# Designing a minibinder against an acyl carrier protein

A tyrosine sits on a helix of our target, offering a broad aromatic ring and a hydroxyl among aliphatic and polar neighbours. The target is an acyl carrier protein from Streptosporangiaceae, and our binder is a helical miniprotein of 83 residues. Every structure and outcome here comes from computation, with nothing measured at the bench.

The target sequence: MIVRIVPVHRFYGSSLVIRQQISEQVRQLILAQRISAEIREVPESASLTYDLGLDSLQLASLIAAIKEKIADMEFTPWYVDSGRNGQDTVGGLVDYIAERVVRTPADTVADQS

The starting binder: PSLERIMARLARRFEGNPDLARFVDFAYTLFLIKNADKGGITKEDFREFLEENEDELRSYFRDLIGRISPEEFRELLRALDSQ

Structure prediction before any mutation:
Amino acid sequence: MIVRIVPVHRFYGSSLVIRQQISEQVRQLILAQRISAEIREVPESASLTYDLGLDSLQLASLIAAIKEKIADMEFTPWYVDSGRNGQDTVGGLVDYIAERVVRTPADTVADQS
Amino acid sequence: PSLERIMARLARRFEGNPDLARFVDFAYTLFLIKNADKGGITKEDFREFLEENEDELRSYFRDLIGRISPEEFRELLRALDSQ
Repeated sequence: MIVRIVPVHRFYGSSLVIRQQISEQVRQLILAQRISAEIREVPESASLTYDLGLDSLQLASLIAAIKEKIADMEFTPWYVDSGRNGQDTVGGLVDYIAERVVRTPADTVADQS
Repeated sequence: PSLERIMARLARRFEGNPDLARFVDFAYTLFLIKNADKGGITKEDFREFLEENEDELRSYFRDLIGRISPEEFRELLRALDSQ
């Protein structure tokens, strides 16, 4: 039985196309955090904390938004591995999400018992 | 007091030990990320997180910033308890 195979933010196509879709959504969520009036652009090379100035609460809020609107997954490994010292780039976060979304689209296996 | 206010007080208390201050910020940020979609997070939740994950947190921190001792970790727990 196919309960639901197309969530709100469906990812179709090659892994490169899916990555671009994720990148676009992550950048929009970052802009929605209203970090600073000076920031109008979110390049993938920008560090979330160092370049974009997110504090701990803003970073956690971004993660919550990503879990709600893009992919409900664990982000602890991302932060431990590359989430500080300017290594917490937008592109690195996008890569982390894309790698896990492409591999296991959980919404296609939902079962109600 | 709110957990955010408690953490600000701890940051000031440890400003004379930069590695411990950075460790506190690292551990708190990781705790917030782990609990990003939860409300009602308390000081006791954070304390439990610290106790349950001491070895992992100290290991993760060591690679890039510096080292804190088991004694410094216990100092953090005591400081948190005094809040």

That tyrosine is the target's Y79. The binder's second helix lies across it, touching S56 and L57 on one side and T76 and V80 on another, while the third helix and the following loop reach the target's V80 and R84. We build each candidate from the incumbent, the best design so far, and compare the two.

Candidate 1. We begin with I33K, in the second helix, where the isoleucine nestles among the target's L59, I63, F75 and Y79. Per the model, I33K probably lowers affinity sharply, so we keep the starting design. No reliable pose emerges, but the likely problem is the cost of burying a charge among hydrophobic side chains.

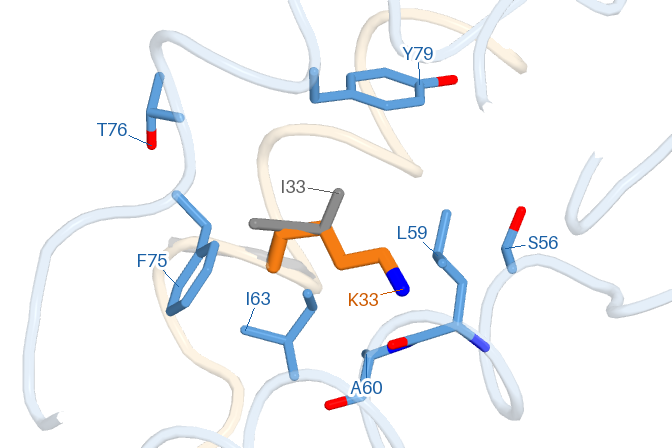
I33K is overlaid on the earlier pose, with the old side chain gray, the new one orange, and target residues including L59, I63, F75 and Y79 blue. Each close-up shows one of several predicted models, with close polar atoms joined by dashes; the description keeps to bonds found in a majority of the models.

Candidate 2. T29I changes a threonine one turn earlier, which touches the target's S56 and Y79 and hydrogen-bonds to the serine. The predicted effect on binding is negative, and T29 stays. The model cannot place this variant with confidence. Isoleucine keeps threonine's branching but trades its hydroxyl for more bulk, which presumably suits the serine less well.

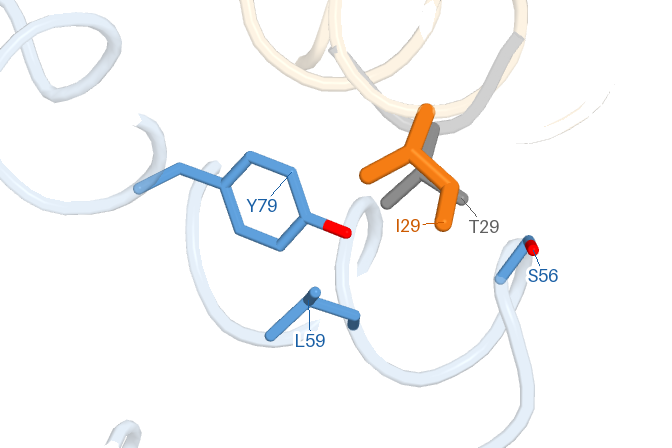
T29I is shown with target residues S56, L59 and Y79.

Candidate 3. L32R/A36M alters a second-helix leucine resting on the target's S56 and L57, and a loop alanine against its I63 and A64. With this pair, the modelled complex seems more loosely bound, and we keep neither. The new contacts are uncertain. Charge at position 32 or crowding at 36 could be responsible.

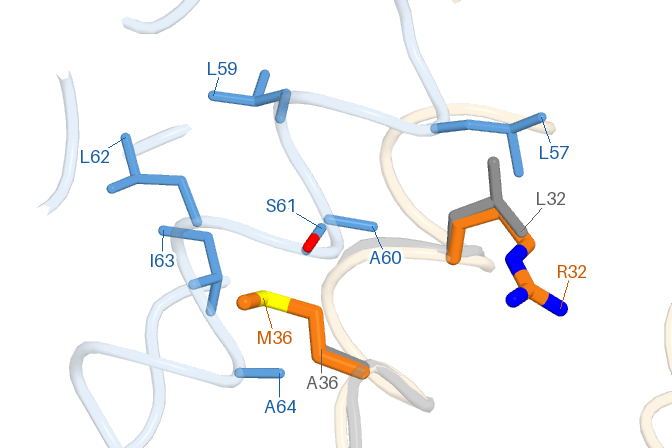
L32R/A36M is overlaid on the earlier pose, near target residues L57, A60, I63 and A64.

Candidate 4. A36V changes that same alanine, beside the target's I63 and A64, on its own. Predicted affinity increases relative to the incumbent, and we carry A36V forward. The valine meets the target's A64 and K67, while the binder's D25 gains a hydrogen bond to target S56. A modestly larger side chain may fill spare room and settle the neighbouring helix.

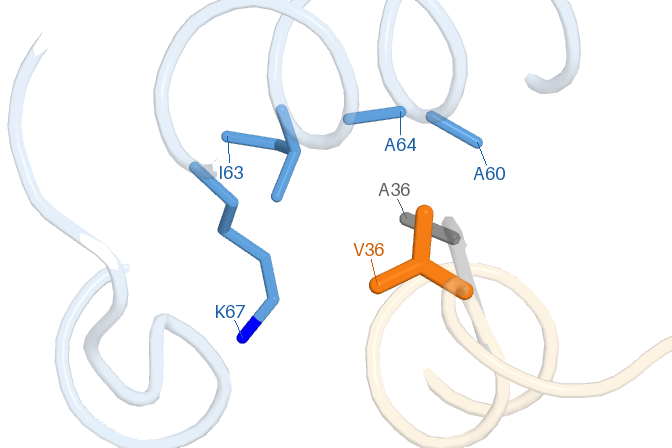
A36V is shown with target residues A60, I63, A64 and K67.

Candidate 5. F26W/P70E replaces a second-helix phenylalanine lying against the target's Y79 and a fourth-helix proline with no lasting target contact. This binder is expected to bind more strongly, and becomes the incumbent. W26 stays on Y79, E70 finds no steady partner, and the binder's I33 and K34 now reach target T76. The larger ring plausibly improves packing, though we cannot separate its contribution from that of P70E.

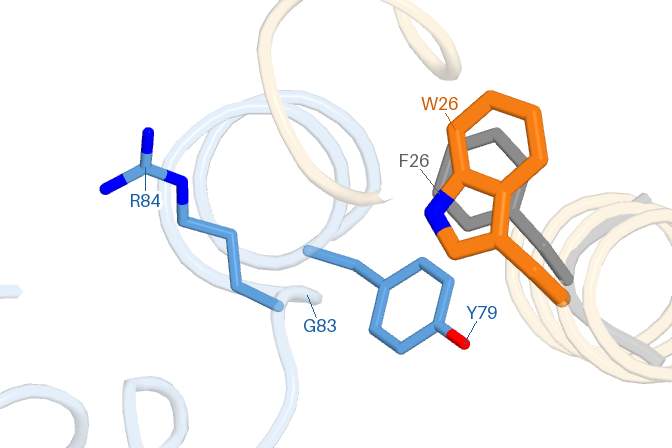
F26W is shown with target residues Y79, G83 and R84.

Candidate 6. E4F/W26H changes that tryptophan on the target's Y79, along with a first-helix glutamate touching its L57. Per the model, the pair probably lowers affinity a great deal, and we drop it. F4 still touches L57 and H26 hydrogen-bonds to Y79, but the binder shifts: its I33 loses target I63 and T76, and its K34 also loses T76. The new bond seems poor compensation for lost packing, although either substitution could be at fault.

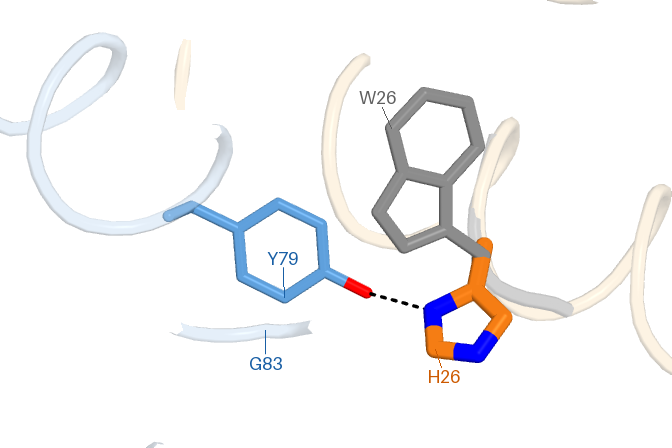
W26H is shown with target residues Y79 and G83.

Candidate 7. L32I swaps in an isomer of the leucine that contacts the target's S56, L57 and A60. The computed effect on binding is strongly negative, so L32 stays. We have no trustworthy pose to explain this. Both residues are hydrophobic, which points to shape: isoleucine branches nearer the backbone and may fit poorly here.

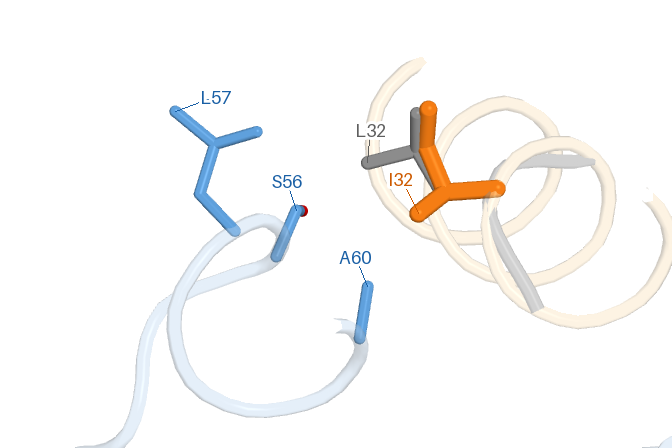
L32I is overlaid on the earlier pose, beside target residues S56, L57 and A60.

Candidate 8. L64F takes us to the loop after the third helix, where the leucine leans on the target's R84. With L64F, the modelled complex seems about as tightly bound, and the incumbent stands. The phenylalanine also meets R84, while the binder's I33 and K34 lose touch with target T76. The ring apparently offers no net advantage.

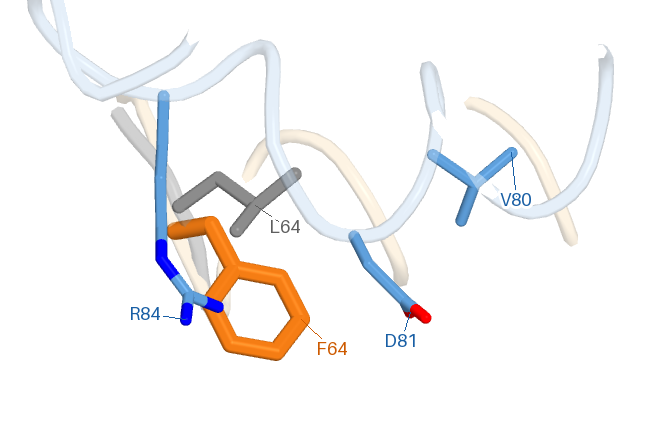
L64F is shown with target residues V80, D81 and R84.

Candidate 9. K34A/L64G trims a second-helix lysine touching the target's T76 and removes the leucine side chain from its R84. Predicted affinity rises relative to the incumbent, and both substitutions go forward. A34 only grazes T76, and G64 makes a backbone hydrogen bond to the target's N85. Glycine may let the loop adjust, and alanine may stabilize the helix, but neither is tested alone.

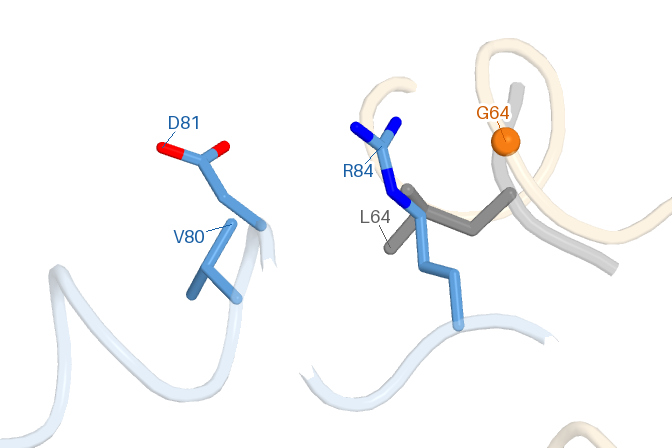
L64G is shown with target residues V80, D81 and R84.

Candidate 10. L32E/I33M changes the leucine against the target's S56, L57 and A60, and the isoleucine against its I63, F75, T76 and Y79. This binder is expected to bind far more weakly than the incumbent, and we set it aside. Its placement is unresolved. A carboxylate probably suits this largely nonpolar patch poorly, and flexible methionine may not reproduce isoleucine's fit.

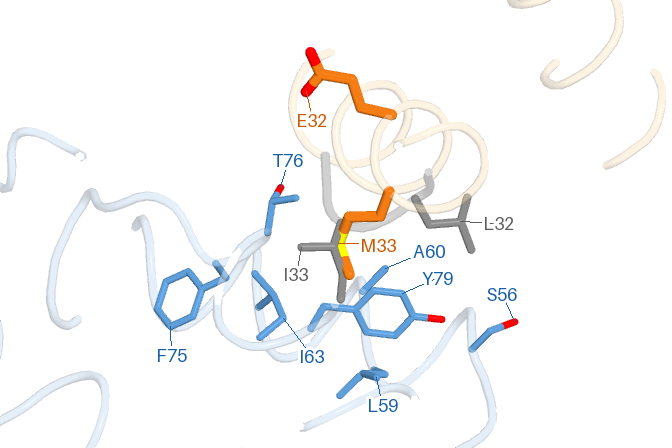
L32E/I33M is shown with target residues including S56, A60, I63, F75 and Y79.

Candidate 11. I65D/S82A replaces a loop isoleucine touching the target's R84 and a fourth-helix serine with no regular target partner. Per the model, the pair probably boosts affinity, giving us a new incumbent. Neither new residue holds a target contact. The binder's F61 now meets R84, while its G64 loses the bond to target N85. Loop rearrangement or a steadier helix might help, but the contacts do not settle the cause.

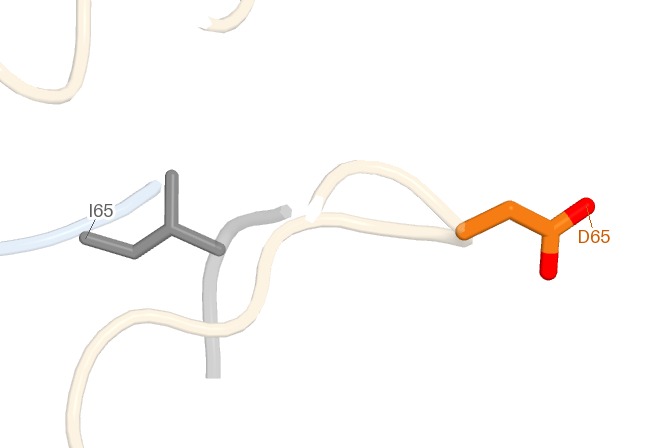
I65D is shown with the old binder overlaid on the new pose and no target residue near enough to draw.

Candidate 12. I33Y/V36F puts aromatic rings where isoleucine meets the target's I63, F75, T76 and Y79, and where valine meets its A64 and K67. The predicted effect on binding is strongly negative, and both old residues stay. The model finds no convincing arrangement. Overcrowding at one or both positions is a reasonable guess.

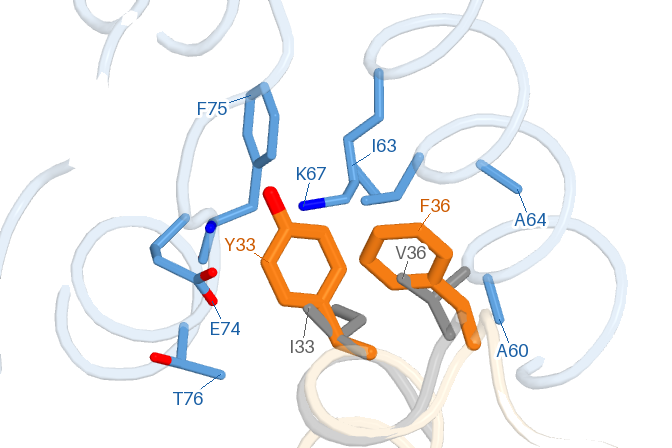
I33Y/V36F is overlaid on the earlier pose, near target residues I63, A64, K67, F75 and T76.

Candidate 13. E4F/L30F changes the glutamate beside the target's L57 and a second-helix leucine among its T76, Y79 and V80. With these substitutions, the modelled complex seems much more loosely bound, so we keep neither. Both phenylalanines retain the old partners, but the binder's F61 loses target R84. A ring at position 30 may be too bulky. However, E4F also appears in candidate 6 and could contribute to both losses.

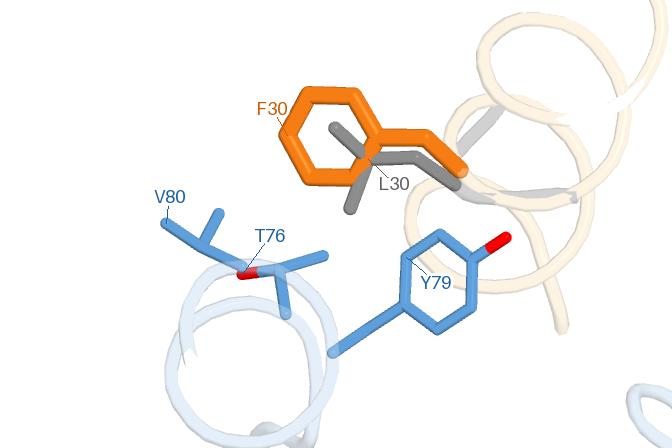
L30F is shown with target residues T76, Y79 and V80.

Candidate 14. E4K/Y60D reverses the charge beside the target's L57 and replaces a third-helix tyrosine that touches its V80 and makes a backbone hydrogen bond to its R84. Predicted affinity roughly matches that of the incumbent, which stays. Those contacts all persist, although the binder's F61 leaves R84. A backbone bond need not depend on the side chain, which may explain the tolerance at position 60.

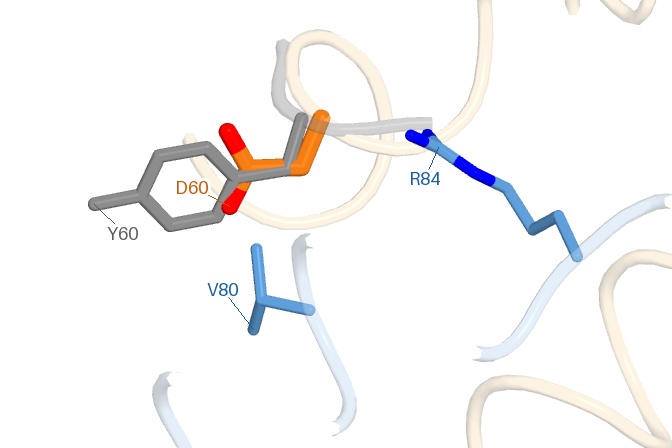
Y60D is shown with target residues V80 and R84.

Candidate 15. E4K/E71G pairs the same reversal near the target's L57 with a change to a fourth-helix glutamate that has no persistent target contact. This binder is expected to bind about as strongly as the incumbent, and is not adopted. K4 touches L57, G71 has no steady partner, and the binder's F61 again loses target R84. Lysine and glutamate can probably both offer L57 their methylene groups.

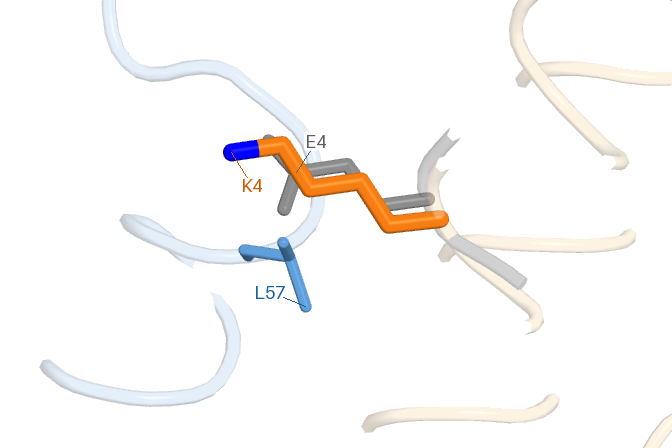
E4K is shown with target residue L57.

Candidate 16. E4K/I41L changes the glutamate on the target's L57 together with a loop isoleucine lacking any stable target contact. Per the model, the pair probably leaves affinity about the same, and the incumbent remains. K4 keeps L57, and L41 stays unengaged. The binder's F61 gains a backbone hydrogen bond to target R84, and its D65 a hydrogen bond to target N85. These bonds may simply replace ones made with water.

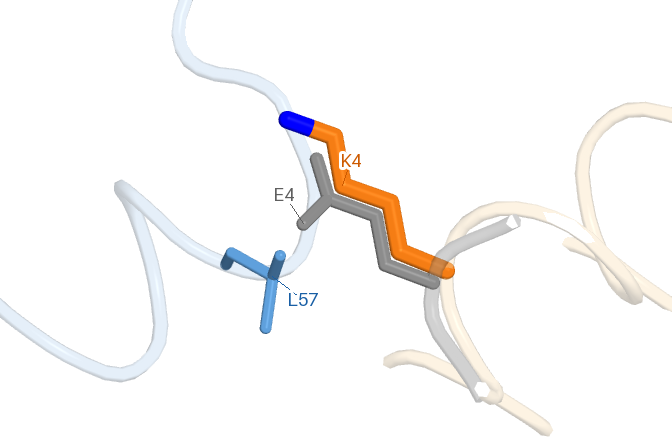
E4K is shown beside the target's L57.

The best design overall is therefore candidate 11, carrying F26W/K34A/A36V/L64G/I65D/P70E/S82A. It is predicted to bind far better than the starting design, and its interface is modelled with confidence.

Its sequence: PSLERIMARLARRFEGNPDLARFVDWAYTLFLIANVDKGGITKEDFREFLEENEDELRSYFRDGDGRISEEEFRELLRALDAQ

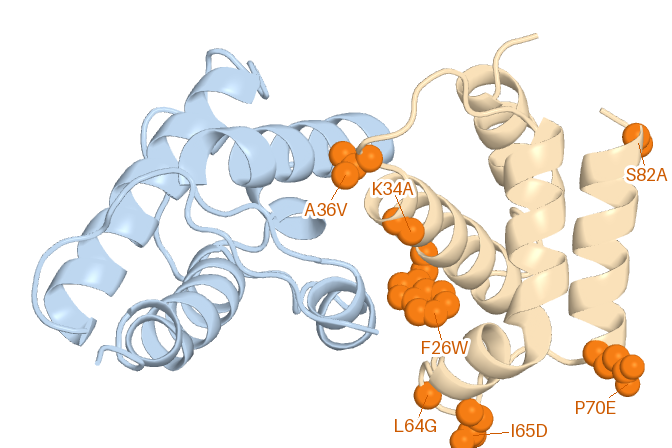
The whole final complex is shown with the target pale blue, the binder pale orange, and side chains that differ from the start as orange spheres.

So what does this target want? The predictions favor a closely fitted hydrophobic face on the binder's second helix: leucine at 30 against the target's T76, Y79 and V80, leucine at 32 against its S56, L57 and A60, and isoleucine at 33 against its I63, F75, T76 and Y79. They also favor threonine at 29, which joins the binder's D25 in hydrogen-bonding to target S56, and a compact valine at 36, next to the salt bridge from binder D37 to target K67. A large aromatic appears to suit position 26, where the final tryptophan touches the target's Y79, G83 and R84, though it is never tested alone.

The edges look more forgiving. Binder position 4 accepts either charge, 60 accepts aspartate, and 64 and 65 do not need hydrophobic side chains. The predictions advise against lysine at 33 and isoleucine at 29 or 32. With less certainty, because the substitutions come in pairs, they also disfavor charge at 32, histidine at 26, methionine at 33 or 36, and aromatic rings at 4, 30, 33 or 36. At the centre of this site, a hydrophobic side chain seems to help only when its shape fits.